Editing a minibinder against a HAF family extracellular repeat

The target was an extracellular repeat of the HAF family from Kibdelosporangium aridum.

Target sequence: MITGTVQQGSVSYAVRWERNGSITKLDALPGGQSAEGTEINDTGMIVGWSLDAGGESRPVRWAADGSVTDLGVLRGHVWGYAEAVSNNGMAVGRSIGTNVRGVRWSR

Starting binder sequence: MTYLITFRRDDRILRFIASPDDDEIILLDSRPNDGDRWVHRIVRVRGDRFLVDGEPPSPELASLLRGIRAFVRQ

The two are predicted to dock like this:
Amino acid sequence: MITGTVQQGSVSYAVRWERNGSITKLDALPGGQSAEGTEINDTGMIVGWSLDAGGESRPVRWAADGSVTDLGVLRGHVWGYAEAVSNNGMAVGRSIGTNVRGVRWSR
Amino acid sequence: MTYLITFRRDDRILRFIASPDDDEIILLDSRPNDGDRWVHRIVRVRGDRFLVDGEPPSPELASLLRGIRAFVRQ
């Protein structure tokens, strides 16, 4: 399985290339206009980012069934990006506000 | 309508420019750390088969091209 991004005009969304050869669209957060899949693990979990309804970039995880979860950022921070995911489902990335911090999200 | 589809795998980035009404797909193939240099290839659609710069693609690339074609035409 491979994750990717489709861009169509000013909108982007995450996709997964399935083992059967099909391409599955992965939804952004509710009201989000764009998202990107950054890394996939062996169980089909994808991490990346999605805009929320307010246009802020949120770190997200897509489960194998395609459901999206906002991973959250550190208190007082504004944006986040999930950048890697392990096969046991742990994610790492960045949380961004007045500073930039490395962050880990558990399963 | 034109789709730009990007897949990242290991140290490669594959980008596809595809449209539902076009029997030509542009494939841009790059490695990270290669100064954003892209190998430009022309994919011709022939029914349910593909030619990449006039030659058949690998089975894996053919499978991905079929997925892309189906996706943009839905």

All structures and binding changes described here were predicted by computation, not observed in experiments.

The first design combined p.Tyr3His+p.Leu4Phe+p.Ser63Ile. On the binder's first strand, Tyr3 had rested against target Val6 and Gln8, and Leu4 had hydrogen-bonded backbone to backbone with target Gln7. On its helix, Ser63 had grazed target Trp17 and Gly21. Together the edits made for a far worse predicted binder. No reliable binding arrangement emerged, and no single edit could be blamed.

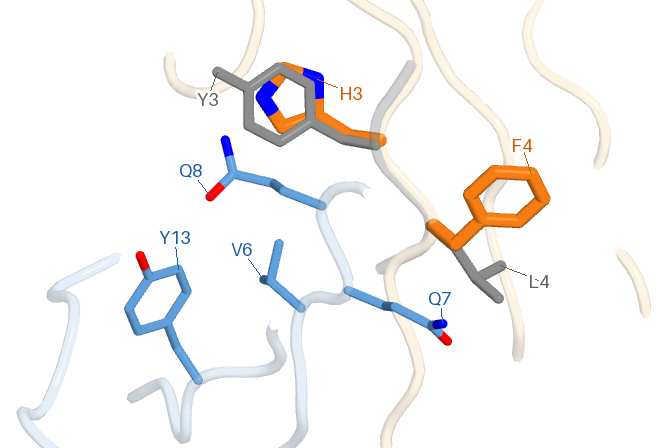
The edits p.Tyr3His+p.Leu4Phe near target Val6, Gln7, Gln8 and Tyr13, with old side chains gray, new ones orange and target residues blue. Dashes in these pictures mark polar contacts in a single prediction; the discussion ignores those that don't recur across predictions.

Next, p.Thr6His changed a first-strand residue whose backbone had bonded to that of target Thr5. The binder was predicted to be looser than the start, and its placement was uncertain. Histidine has the same backbone groups, so threonine's preference for strands may have been what mattered.

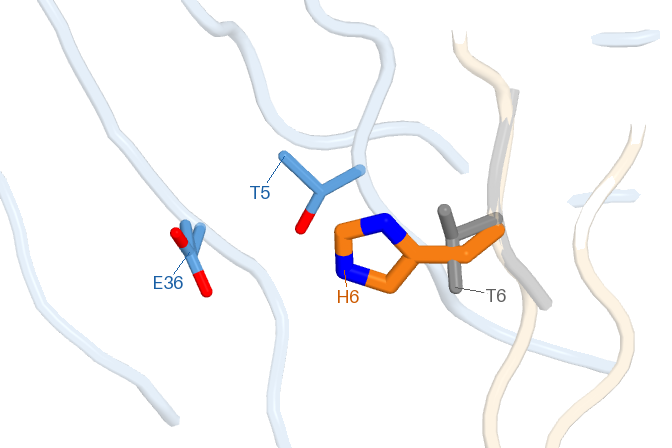
The edit p.Thr6His near target Thr5 and Glu36.

The edit p.Phe7Leu removed a first-strand ring that had contacted target Ile2, Thr3, Gly4, Val15, Trp17 and Ile23. Predicted binding worsened. The new contacts were unresolved, but leucine was probably too small to cover this broad, largely hydrophobic patch.

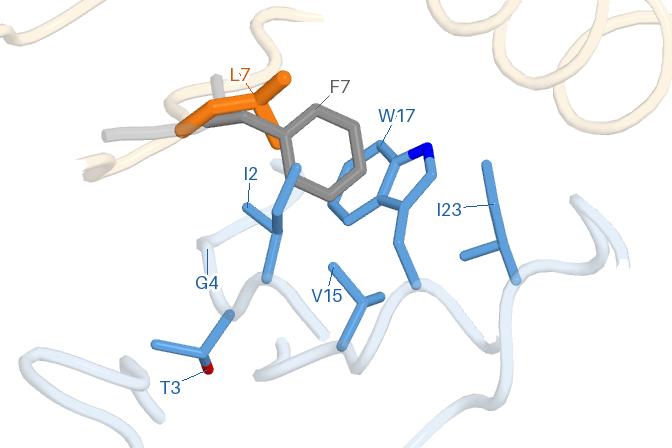
The edit p.Phe7Leu among target Ile2, Val15, Trp17 and Ile23.

On the helix, p.Leu64Ile altered a residue lying against target Trp17. Placed in the starting design, it shifted computed binding very unfavorably, leaving no dependable complex. Isoleucine is similarly hydrophobic but branches nearer the backbone, which may have spoiled the fit or strained the helix.

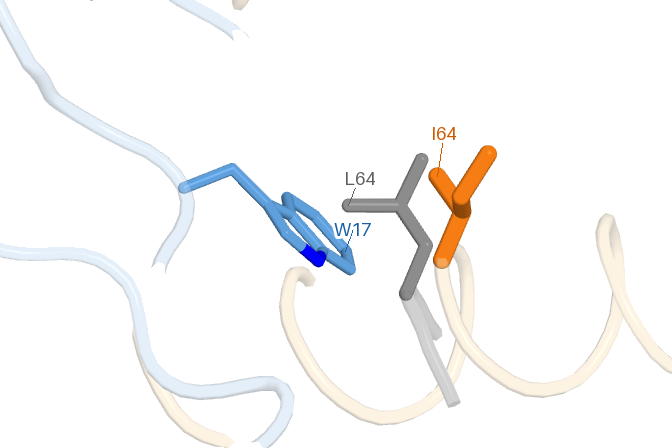
The edit p.Leu64Ile beside target Trp17.

With p.Leu64Phe, the same neighbor of target Trp17 became aromatic. The prediction read as a probable loss in affinity. The ring could not be located with confidence, but the result suggested that this site depended on leucine's shape as well as its hydrophobicity.

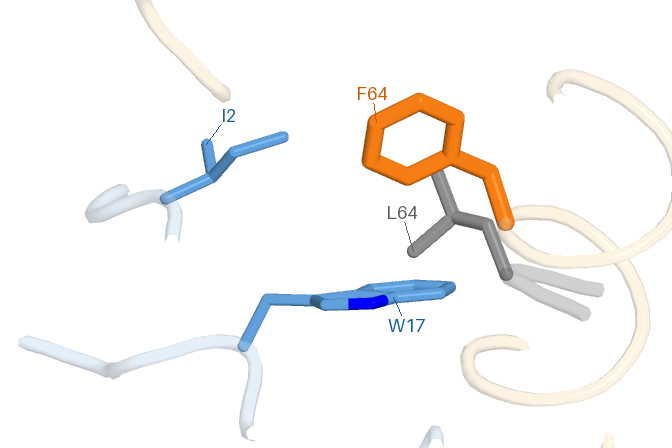
The edit p.Leu64Phe near target Ile2 and Trp17.

Another design carried p.Met1Tyr+p.Phe7Asn+p.Ser63Leu. The binder's terminal Met1 had touched target Gln8, Phe7 had covered the hydrophobic patch, and Ser63 had brushed target Trp17 and Gly21. The combination made for a worse modelled binder, with no clear orientation. Polar asparagine plausibly suited the patch poorly, although its effect was not isolated.

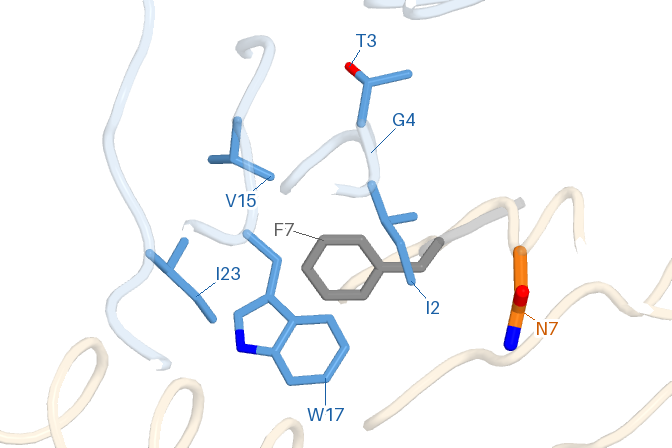
The edit p.Phe7Asn, laid onto the earlier design's pose, near target Ile2, Val15, Trp17 and Ile23.

The edit p.Ile5Ser shortened a first-strand side chain that had leaned on target Val6. The binder was expected to be much looser, and its contacts could not be assigned. Small, polar serine probably gave up both hydrophobic packing and support for the strand.

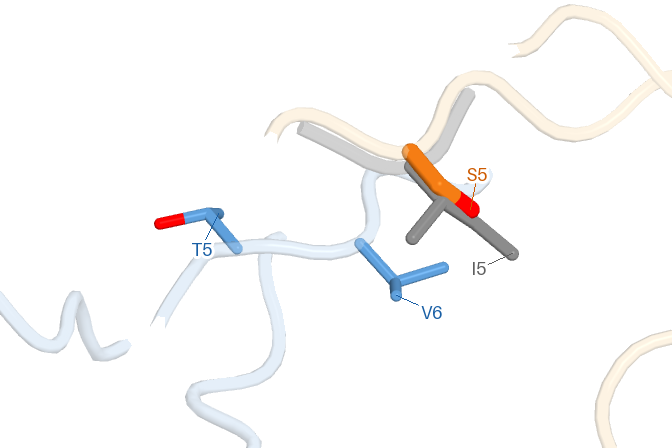
The edit p.Ile5Ser beside target Thr5 and Val6.

In p.Ile68Trp, a helix residue resting on target Ile23 was enlarged. Computed binding worsened greatly, so the start remained the best design so far. No trustworthy arrangement was found, perhaps because the bulky indole could not fit where two aliphatic side chains had met.

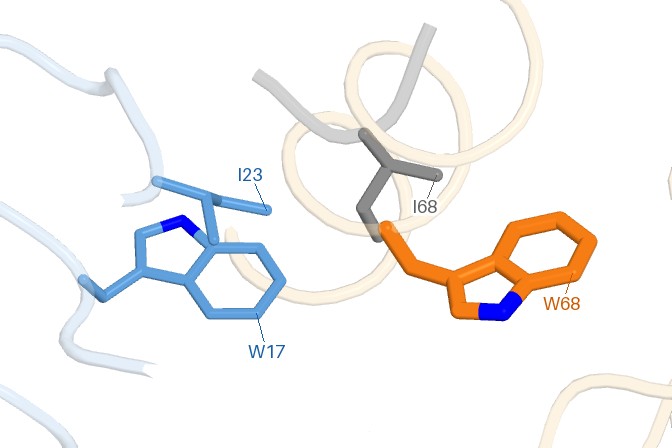
The edit p.Ile68Trp near target Trp17 and Ile23.

The edit p.Glu60Trp replaced a charged helix residue lying against target Trp17. It shifted predicted binding favorably and was carried forward. Binder Trp60 kept that contact, and binder Ser63 now settled against Trp17 too. An indole probably offered the target's aromatic ring a broader nonpolar partner than glutamate had.

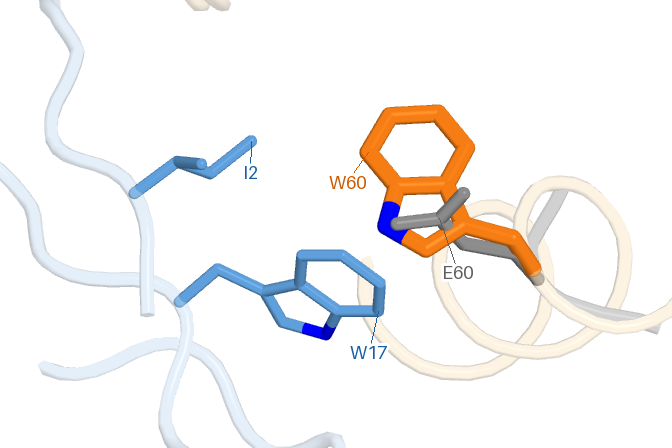
The edit p.Glu60Trp near target Ile2 and Trp17.

On that background, p.Arg9Leu changed a first-strand residue that only skimmed target Ile2. The modelled verdict was a probable gain in affinity, and the edit was kept. Binder Leu9 made fuller contact with Ile2, presumably because a compact hydrocarbon matched isoleucine better than a long, charged side chain did.

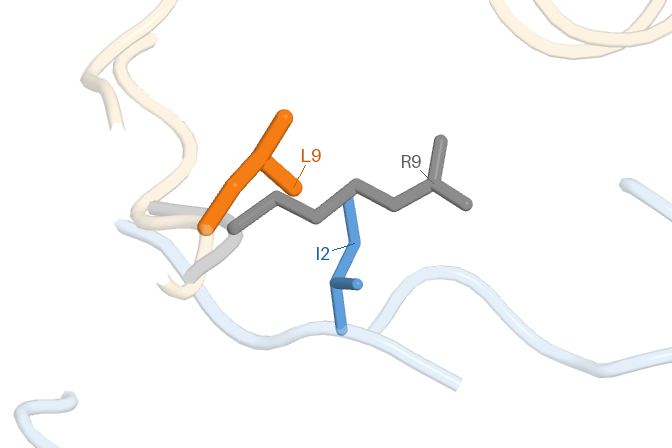
The edit p.Arg9Leu beside target Ile2.

The reversal p.Trp60Glu took the indole away from target Trp17 while retaining binder Leu9. It made for a worse predicted binder, so Trp60 stayed. Glutamate still reached Trp17, but a backbone hydrogen bond between binder Arg8 and target Thr3 disappeared. Packing by the helix may therefore have helped to seat the strand.

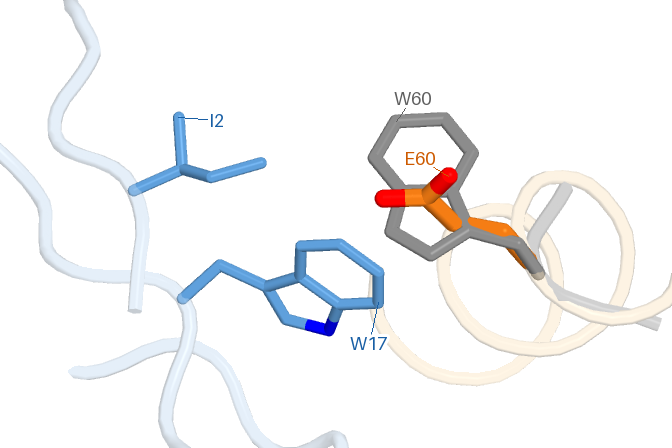
The edit p.Trp60Glu near target Ile2 and Trp17.

At the binder's amino terminus, p.Met1Ser trimmed a side chain that had lain on target Gln8. The resulting binder was predicted to be tighter and became the best design so far. Ser1 itself hardly met Gln8, but binder Tyr3 gained a hydrogen bond to it, and binder Arg8 came against target Thr38. Removing bulk possibly let the strand settle more comfortably.

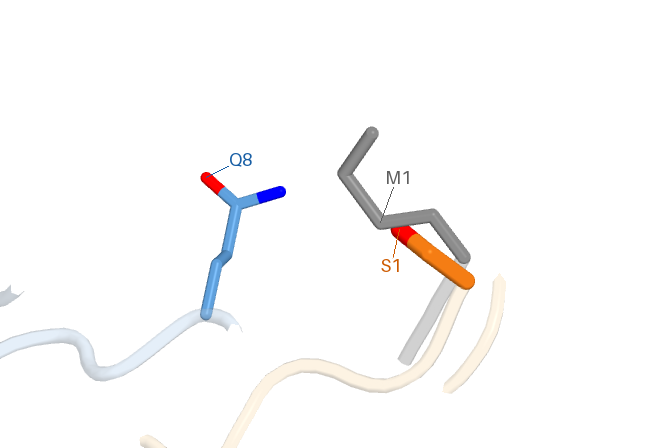
The edit p.Met1Ser beside target Gln8.

The edit p.Tyr3Arg exchanged a residue that both touched and hydrogen-bonded to target Gln8. Modelled binding held about level, and the edit was not adopted. Binder Arg3 preserved both interactions and reached target Val6, but binder Phe7 lost target Ile23 and binder Arg8 lost target Thr38. These gains and losses may have cancelled.

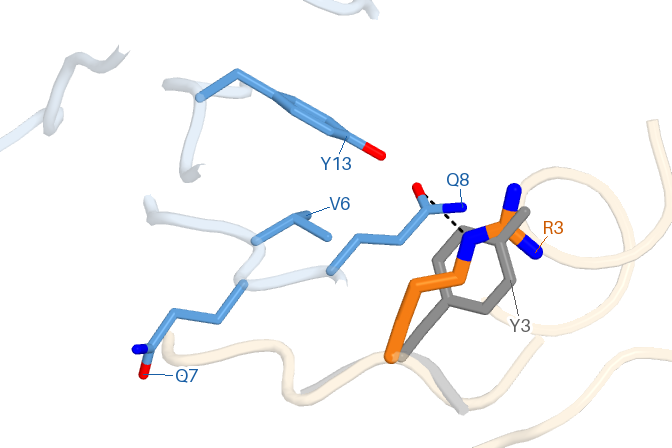
The edit p.Tyr3Arg near target Val6, Gln7, Gln8 and Tyr13.

The following design combined p.Tyr3Arg+p.His40Arg+p.Ile42Thr. Binder Tyr3 had engaged target Gln8, whereas His40 and Ile42, on the binder's fourth strand, had made no lasting target contact. Placed in the best design so far, the edits shifted computed binding favorably, and all were kept. Arg3 again met target Val6 and Gln8, and both it and binder Ser1 hydrogen-bonded to Gln8. Since p.Tyr3Arg alone had been neutral, the gain seemed to need at least one fourth-strand edit. Neither Arg40 nor Thr42 steadily touched the target, so the contacts did not explain their role.

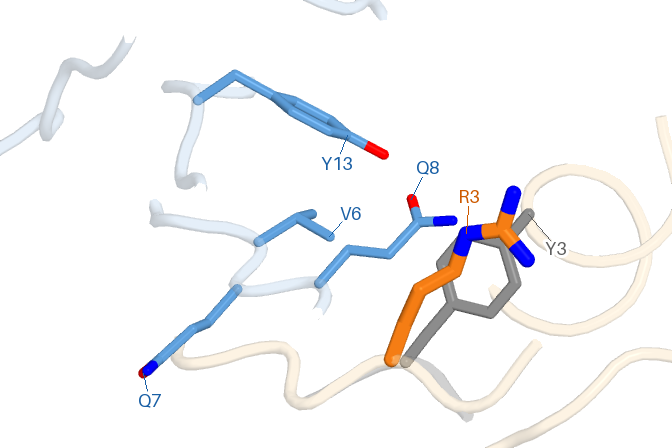
The edit p.Tyr3Arg from the combined design, near target Val6, Gln7, Gln8 and Tyr13.

With p.Leu64Asp, a charge replaced the helix leucine against target Trp17. The prediction pointed to a large loss in affinity. Asp64 still touched Trp17, but binder Trp60 and Ser63 lost that ring, while binder Phe16 and Ile68 gained it and binder Phe71 reached target Val6. The short carboxylate, lacking leucine's shape and hydrophobicity, probably forced a poorer seating of the helix despite the new contacts.

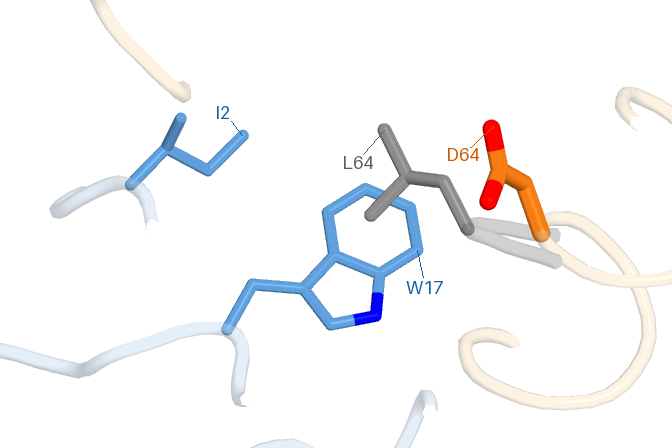
The edit p.Leu64Asp near target Ile2 and Trp17.

Then came p.Phe7Thr+p.Leu9Tyr+p.Gly67Ile. Binder Phe7 had covered target Ile2, Thr3, Gly4, Val15 and Ile23, Leu9 had met target Ile2, and Gly67 on the helix had just reached target Gly21 and Ile23. The edits made for a far worse computed binder with no well-defined placement. Loss of the phenyl ring or crowding by the larger residues could have been responsible, but these effects were not separated.

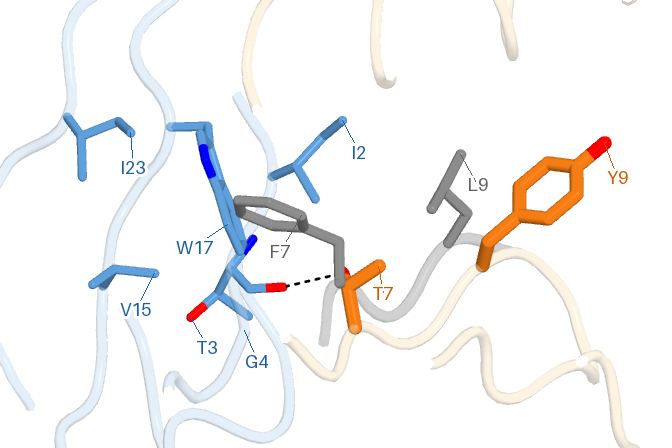
The edits p.Phe7Thr+p.Leu9Tyr near target Ile2, Val15, Trp17 and Ile23.

The edit p.Ile68Arg put a long, charged side chain where isoleucine had met target Ile23. The binder was predicted to be much looser than the best design so far, and its position was unresolved. As with tryptophan here, the likely trouble was the loss of a compact aliphatic fit.

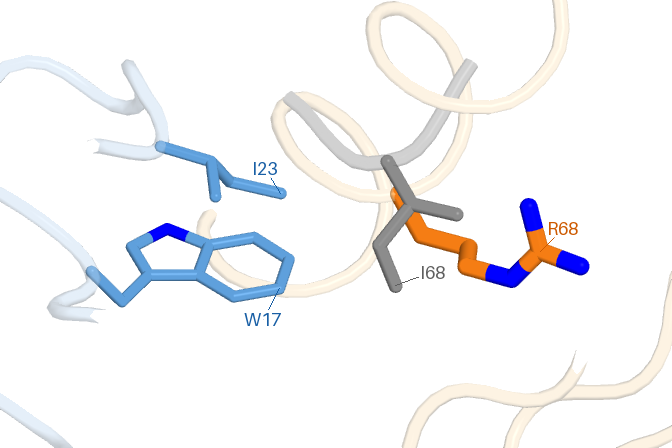
The edit p.Ile68Arg near target Trp17 and Ile23.

The best design overall carried p.Met1Ser+p.Tyr3Arg+p.Arg9Leu+p.His40Arg+p.Ile42Thr+p.Glu60Trp. It was predicted to bind far better than the start, with a confidently modelled interface.

Final binder sequence: STRLITFRLDDRILRFIASPDDDEIILLDSRPNDGDRWVRRTVRVRGDRFLVDGEPPSPWLASLLRGIRAFVRQ

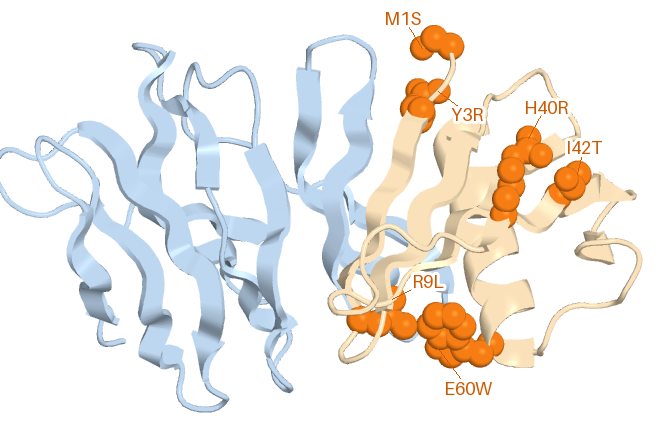
The whole final complex, with the target pale blue, the binder pale orange and side chains that differ from the start as orange spheres.

The predictions favored a binder whose first strand paired with the target, joining the backbones of binder Leu4, Thr6 and Arg8 to target Gln7, Thr5 and Thr3. Along that strand they favored beta-branched Ile5 and Thr6, aromatic Phe7 over the hydrophobic patch, and aliphatic Leu9 against target Ile2. Near target Gln8, they preferred a small serine at binder position 1 and accepted either tyrosine or arginine as a hydrogen-bonding partner at position 3. Binder Arg40 and Thr42 were supported only as a group with Arg3.

On the binder's helix, the predictions favored Trp60 and Leu64 against target Trp17, with Ser63 alongside, and Ile68 against target Ile23. Binder Phe71 covered target Tyr13 and Ile23 but was never varied. The predictions argued against shrinking binder Ile5 or Phe7, reshaping Leu64, enlarging Ile68, or placing charged residues at positions 9, 60, 64 and 68, where the target presented nonpolar side chains.